Engineer: The surface in question is a patch of helices and loops, largely near the C-terminus of an Actinomycetes methylated-DNA--[protein]-cysteine S-methyltransferase. The binder is a nanobody, and numbering runs sequentially along each chain.

The target sequence is: MKKLATAIHPSPFGKLYLIADDDVLLAAGFRSLEDLIQRLPEDVAERGFKRASSIATVSEVWSAYCDGDIRGLTKVRWSQAGGNFTQKAWKAMTKIPVGKTISYAELATQSGSPAAVRAAGSACSSNLIAPFIPCHRIVRTGGALGGYGYGLPTKIALLEFEGAL

The starting nanobody is: QVQLQESGGGLVQPGGSLRLSCAASGFTIGDHTMYWVRQAPGEGREWVSVIIRNSGRTYYADSVKGRFTIARDNVKNTLYLLMDSLKSDDTAVYYCAAMEISRPRREFIFHWGQGTQVTVSS

Predicted structure:
């Protein structure tokens, strides 16, 4: 099996860490490569890693996002492990327009189970592909922001950058 | 020149109240998202509360929700943190911070104050 590519990019939000299989994004986040590797499925992580300066279309999409072309962030190809509901929730997140937010209850409804609000929250916390799967766009009802795996200041920064706040 | 200066910290008994102030100069606080952040001894910085520039909406860390209130006074250009029902776990240096987004450069810049010590005796 071919080694996975890793890349690290500067950004207004701090360093972005990427792990991909060719142009399919498997992990992304703002903490560290070690954090992402620990969260990958073991059989995926066992393939090994090779540092690259960029990951084809993913790095181009990220560069454009940081330069203000913010509508393309969710156009990357991606794959991450999860149950049926969680996969539906991640796909629903990618349909949220930039500059908009929806509630966890709305996410649960759009994921096919209106009663599954806790599971919608778990889909956000288990998302390994931030911000390309835009769980930062999910907020609590009544205007509360909820949590974010990389901290509330990062969530606020992303939302303000996108014009949602 | 952007400056933030905190005041109002001190020693207080558990259950007591304090009001922190953060005087801003060099910018208008209403145009920026403003934060209170704290650092307990031997710990990293922990966000406490935020007030959003666009909406004036406020948000709180779970550990302080219902006890702390963030407020701003645009006339005095001052940010406040009203702290009620203080606990020993609230002992920390409290910093105010202003987030600036440089649209031409797409950079987030945080301006920090010097901090004010809050000590809650156990």
């Amino acid at each position: 099996m071919k080694k996975l590519a890793t890349a690290i990019h500067p950004s207004p939000f701090g360093k972005l860490y990427l792990i991909a299989d060719d142009d399919v994004l498997l992990a992304a986040g703002f903490r560290s490569l070690e954090d992402l590797i620990q969260r990958l499925p073991e059989d995926v992580a066992e393939r090994g890693f090779k540092r690259a300066s960029s990951i084809a279309t993913v790095s181009e999409v990220w560069s454009a996002y940081c330069d203000g072309d913010i509508r393309g962030l969710t156009k990357v190809r991606w794959s991450q492990a999860g149950g049926n509901f969680t996969q539906k929730a991640w796909k629903a997140m990618t349909k949220i327009p930039v500059g908009k937010t929806i509630s966890y209850a709305e996410l649960a409804t759009q994921s096919g189970s209106p009663a599954a609000v806790r599971a919608a929250g778990s889909a956000c916390s288990s998302n390994l592909i931030a911000p390309f799967i835009p769980c930062h766009r999910i907020v609590r009802t009544g205007g509360a922001l909820g949590g974010y795996g990389y901290g509330l200041p990062t969530k606020i920064a992303l939302l303000e950058f996108e014009g949602a706040l | 020149q952007v400056q933030l200066q905190e005041s109002g910290g001190g020693l207080v008994q558990p259950g007591g109240s304090l009001r922190l102030s953060c005087a801003a100069s060099g910018f208008t606080i209403g145009d920026h998202t403003m934060y209170w952040v704290r650092q307990a001894p031997g710990e990293g910085r922990e966000w406490v509360s935020v007030i959003i520039r666009n909406s004036g909406r406020t948000y709180y860390a779970d550990s302080v929700k219902g006890r702390f209130t963030i407020a701003r006074d645009n006339v005095k250009n001052t940010l406040y943190l009203l702290m009620d029902s203080l606990k020993s776990d609230d002992t920390a240096v409290y910093y105010c911070a202003a987030m600036e987004i440089s649209r031409p450069r797409r950079e987030f810049i945080f301006h920090w104050g010097q901090g004010t010590q809050v000590t809650v005796s156990s």

Analyst: Every structure and binding effect here comes from computation rather than measurement.

Engineer: The first candidate changes the binder's T to K at position 33, in CDR1, and Y to V at position 59, in CDR2. What happens?

Analyst: Predicted binding is weaker. Neither design has a reliable placement on the target, so contacts cannot explain it. The starting design remains the current lead.

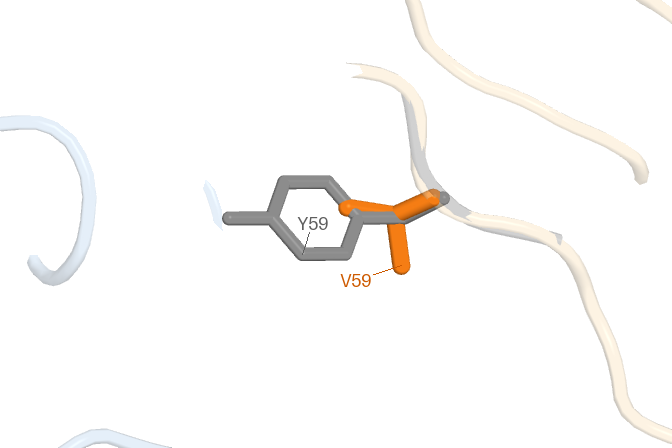
Y to V at position 59, with the old side chain (gray) overlaid on the new (orange) and no target residue (blue in other views) near enough to draw. In every panel, a dashed line is a polar contact in that particular model; the description keeps to bonds found in a majority of the models.

Engineer: What about Y to R at position 59 alone?

Analyst: That also weakens predicted binding, again with no dependable pose to interpret.

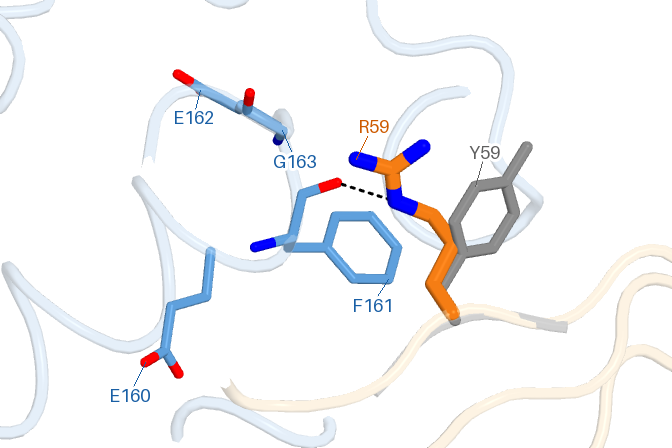
Y to R at position 59, overlaid on the new pose beside target E160 through G163.

Engineer: And V to W at position 50, in CDR2?

Analyst: Binding is predicted to be weaker. Tryptophan is much bulkier, but where it sits against the target is uncertain.

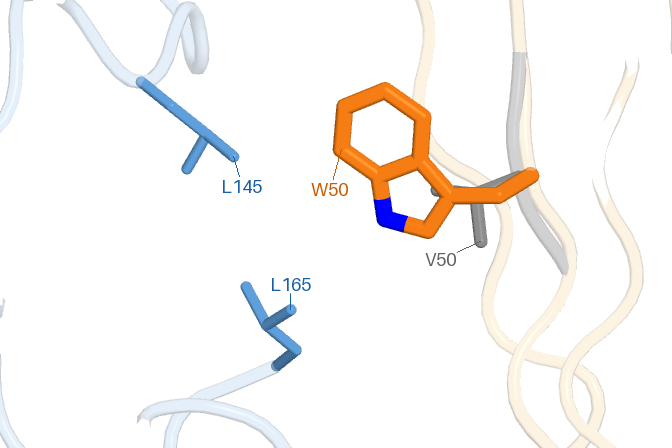
V to W at position 50, overlaid on the new pose near target L145 and L165.

Engineer: Suppose we combine T to N at position 33, V to E at 50, and R to Y at both 103 and 106 in CDR3?

Analyst: Predicted binding falls below the starting design's. The placement stays unresolved, and so does the cause.

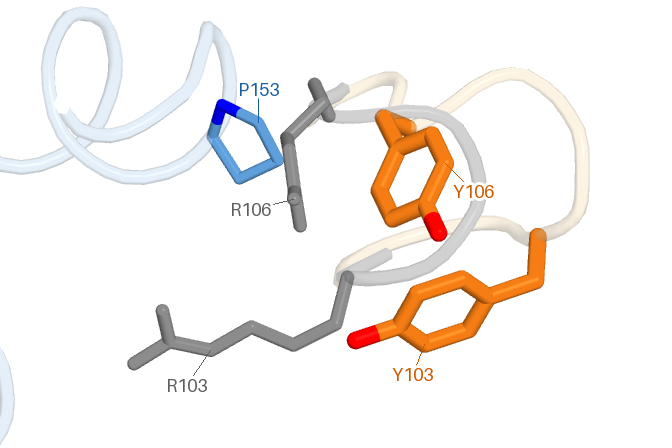
R to Y at positions 103 and 106, overlaid on the new pose near target P153.

Engineer: How about M to Q at position 99 and I to V at 101, both in CDR3?

Analyst: Predicted binding is stronger, and this becomes the current lead. A credible pose emerges, with binder Q99 grazing target P153 and A157, and binder V101 resting on target P12. A polar amide and a smaller branched side chain may fit this surface better, though their effects cannot be separated.

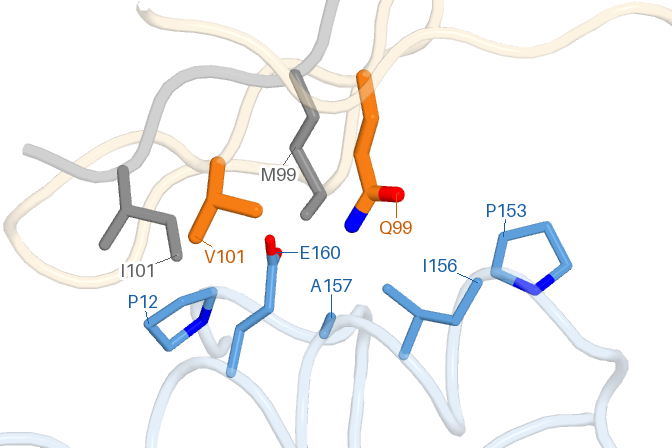
M to Q at position 99 and I to V at 101, with target P12, P153, A157 and E160.

Engineer: From there, what of Y to L at position 35, V to E at 50, V to I at 101 and F to I at 108?

Analyst: Predicted binding is much weaker, and the pose becomes uncertain. In the current lead, binder Y35 in CDR1 meets target P153 and I156, binder V50 also meets I156, and binder F108 lies against target F13, T154 and A157. Trimming the rings and placing a charge on this largely nonpolar surface could both be costly.

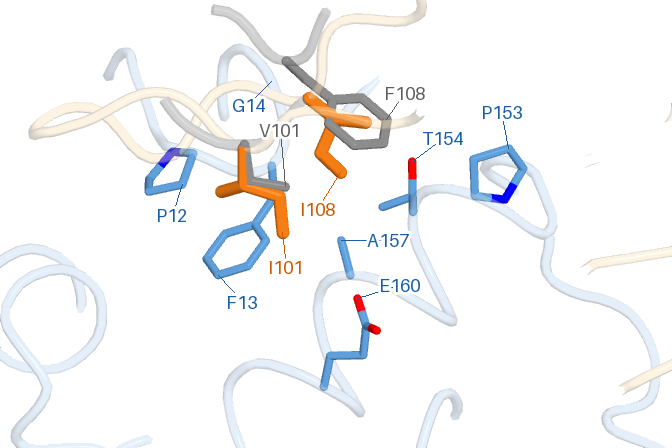
F to I at position 108 and V to I at 101, overlaid on the earlier pose near target P12, F13 and A157.

Engineer: Take Y to F at position 35, I to Y at 52, R to F at 105 and F to M at 108.

Analyst: That gives far weaker predicted binding, without a reliable pose. Binder I52, in CDR2, normally fits against target I156, E160 and L165, where tyrosine might be too large. Binder R105 has no lasting contact to lose, but any of the four could contribute.

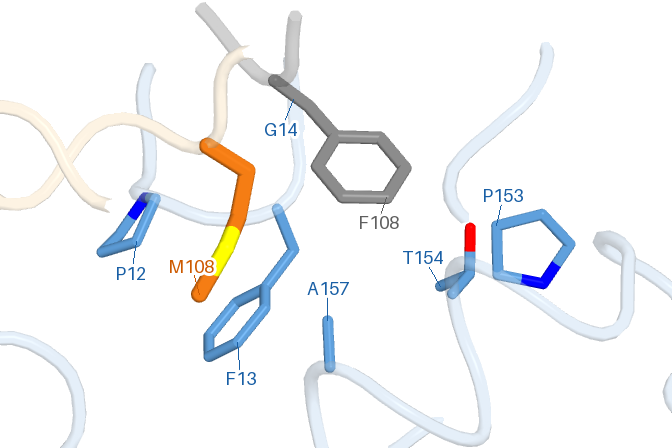
F to M at position 108, with target F13, T154 and A157.

Engineer: What about Y to T at position 59, R to Y at 106, F to S at 108 and F to L at 110?

Analyst: Modelled binding weakens sharply, and no clear placement remains. The current lead sets Y59 against target G143, L145 and L165, and its F110 against target P153. Removing those rings along with binder F108 plausibly sacrifices much of the nonpolar packing.

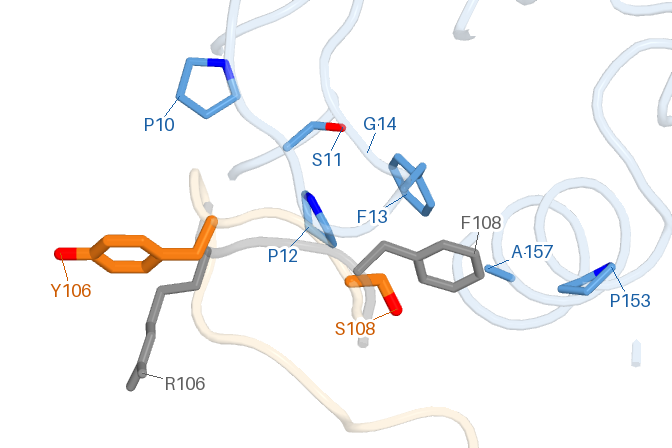
F to S at position 108 and R to Y at 106, with target S11, P12, F13 and A157.

Engineer: And R to S at position 57, Y to G at 59, V to T at 101 and F to D at 108?

Analyst: Predicted binding is much weaker, with the pose in doubt. Serine probably cannot reach the target A164 backbone, to which binder R57 hydrogen-bonds. Glycine offers no side chain for packing, and aspartate seems a poor partner for target F13.

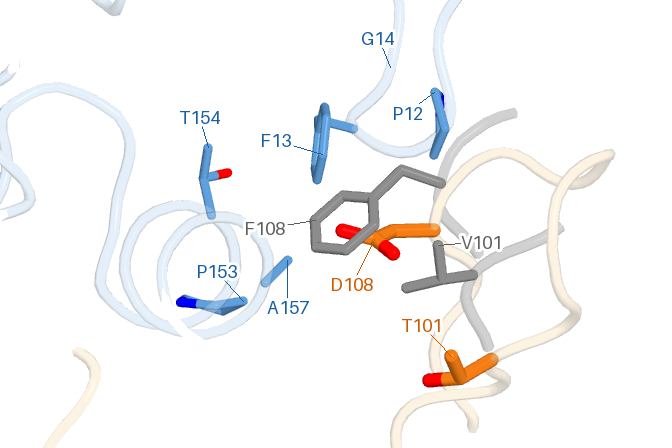
F to D at position 108 and V to T at 101, with target P12, F13 and A157.

Engineer: How do Y to W at position 35 and Y to I at 59 fare?

Analyst: The pair weakens predicted binding. Binder W35 keeps target P153 and I156 and adds L152, but binder I59 holds only target L145, losing G143 and L165. That loss may outweigh the larger ring's reach.

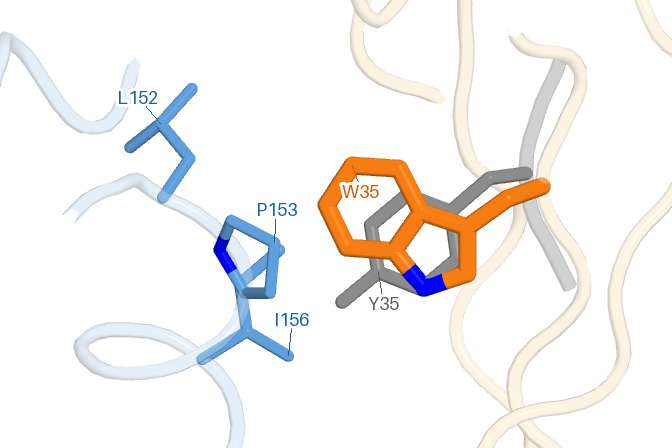
Y to W at position 35, with target L152, P153 and I156.

Engineer: What about Y to N at position 59 with R to D at 106?

Analyst: Expected binding is weaker, and the new contacts are uncertain. Binder R106 only brushes target S11 and P12, so losing the tyrosine's broader packing is a plausible cause, although the charge reversal could matter too.

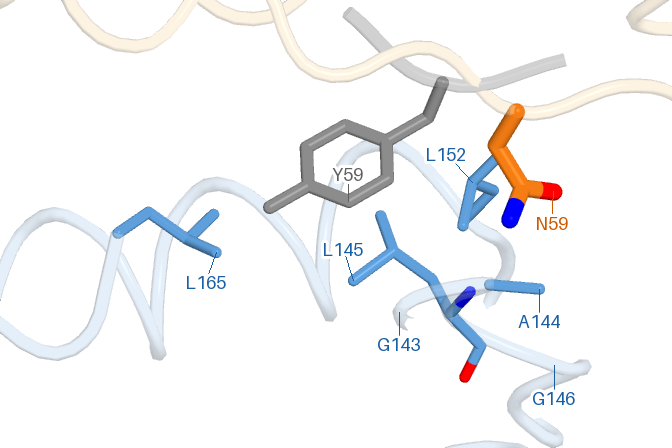
Y to N at position 59, with target G143, L145 and L165.

Engineer: And R to Y at position 103 with R to A at 106?

Analyst: Predicted binding becomes far weaker, with no trustworthy pose. In the current lead, R103 leans on target F161. Both substitutions remove positive charge, which may matter, but those modest contacts do not fully explain the drop.

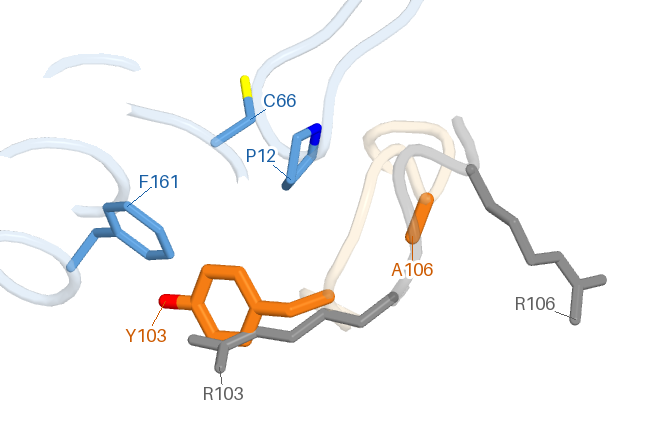
R to A at position 106 and R to Y at 103, overlaid on the earlier pose near target P12, C66 and F161.

Engineer: Consider I to N at position 52, Y to I at 59, R to H at 105 and R to E at 106.

Analyst: This candidate is predicted to bind much more weakly and cannot be placed reliably. Asparagine may suit target I156 and L165 poorly, though the lost ring and altered charges are also suspects.

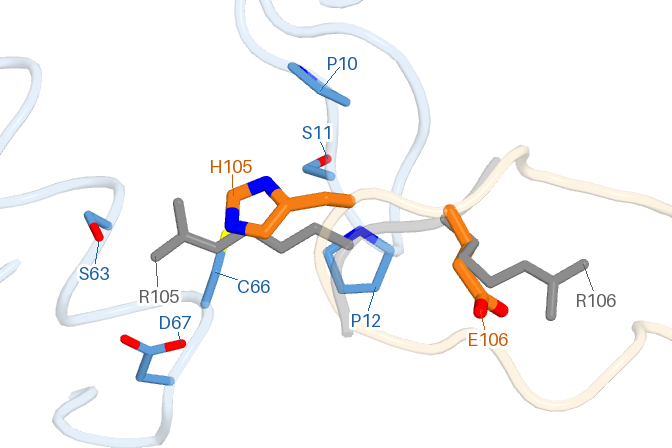
R to E at position 106 and R to H at 105, overlaid on the earlier pose near target S11, P12, C66 and D67.

Engineer: What does R to M at position 106 do alone?

Analyst: Predicted binding is essentially unchanged, so the current lead stays. Methionine settles against target P10, S11 and P12, while binder R57 loses its packing with target L165. The charge at 106 therefore seems dispensable in this pose.

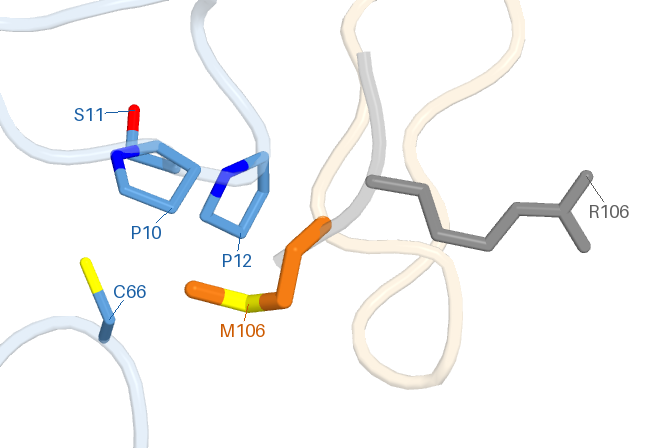
R to M at position 106, with target P10, S11, P12 and C66.

Engineer: And T to N at position 33 with S to Y at 55?

Analyst: Predicted binding holds about level, and neither is kept. Binder N33 preserves threonine's hydrogen bond to target E160, while binder Y55 loses serine's light touch on target L165. Small gains and losses elsewhere may cancel.

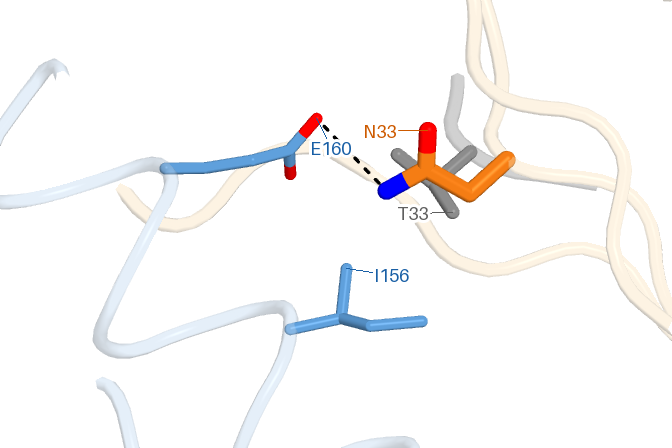
T to N at position 33, with target I156 and E160.

Engineer: What about G to S at position 30, R to L at 105, E to A at 107 and F to L at 108?

Analyst: Predicted binding is much stronger, and all four enter the current lead. Binder A107 forms a backbone-to-backbone hydrogen bond with target S11, which glutamate only grazes. Binder L108 forms another with target P12 while retaining F13 and A157, and binder Y59 gains target A144. Positions 30 and 105 make no stable contact before or after. Backbone pairing may drive the gain, but no substitution is isolated.

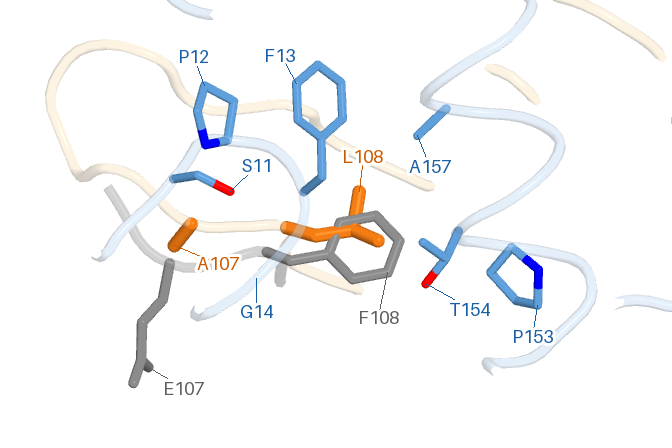
F to L at position 108 and E to A at 107, with target S11, P12, F13 and A157.

Engineer: On that design, what does Q to E at position 99 do?

Analyst: It makes predicted binding far weaker. Glutamine sits lightly against target P153, I156, A157 and E160. Glutamate has nearly the same shape but puts a negative charge beside target E160, so repulsion is the likely reason.

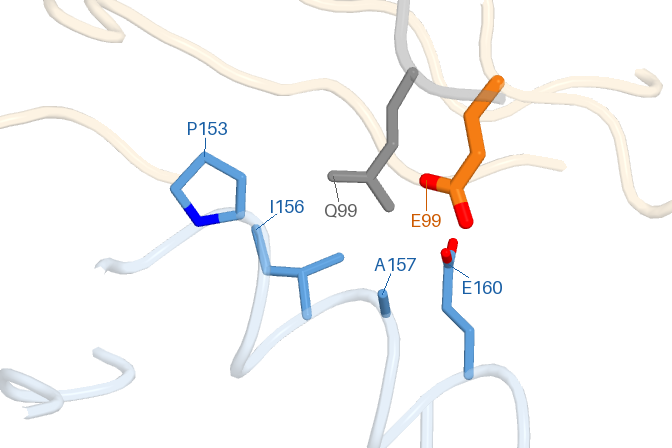
Q to E at position 99, with target P153, I156, A157 and E160.

Engineer: And A to K at position 107?

Analyst: Much stronger binding is predicted, and the substitution is kept. The pose shifts, and lysine merely brushes target F161, giving up the backbone bond to target S11. Binder R53 gains a salt bridge with target E160 and a hydrogen bond to the target L165 backbone, while binder framework residue W47 gains target P153. Binder Y35 and I52 lose some packing. The benefit seems to come from the rearrangement, since lysine's own contact explains little.

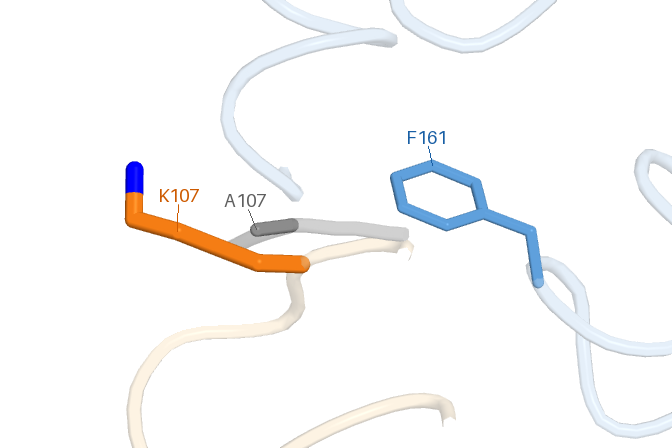
A to K at position 107, overlaid on the new pose beside target F161.

Engineer: Which design comes out best overall?

Analyst: That candidate, with far stronger predicted binding than the start. It carries S30, Q99, V101, L105, K107 and L108, and its sequence is: QVQLQESGGGLVQPGGSLRLSCAASGFTISDHTMYWVRQAPGEGREWVSVIIRNSGRTYYADSVKGRFTIARDNVKNTLYLLMDSLKSDDTAVYYCAAQEVSRPLRKLIFHWGQGTQVTVSS

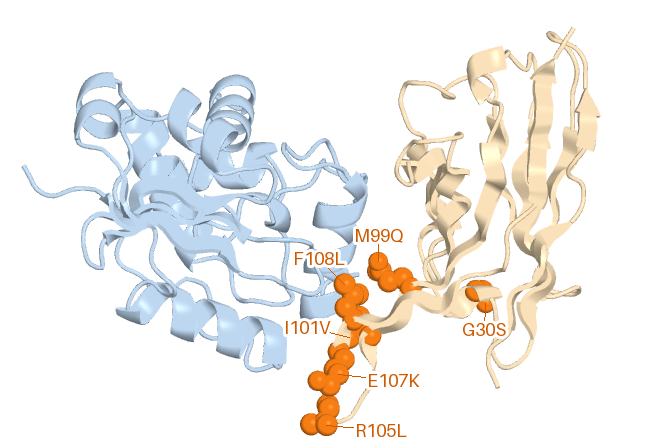
The whole final complex, with the target pale blue, the binder pale orange and side chains that differ from the start as orange spheres.

Engineer: So what does this target want from a binder?

Analyst: The predictions favor polar partners for target E160, surrounded by nonpolar packing. Binder T33 and Q99 hydrogen-bond to that glutamate, and binder R53 supplies the opposite charge. The binder's aromatic Y35 and W47 cover target P153, while its branched V50 and I52 cover target I156.

On one flank, the binder's long R57 and aromatic Y59 hydrogen-bond to the target backbone at G142 and L145. On the other, its nonpolar V101 and L108 join R106 around target F161, with L108 also reaching target P12 and F13. Several of these roles rest on the modelled structure alone.

The clearest thing to avoid is a negative charge at binder position 99. The predictions also disfavor replacing binder Y59, or putting glutamate at 50 or a small polar residue at 108, though most of that evidence comes from combined substitutions.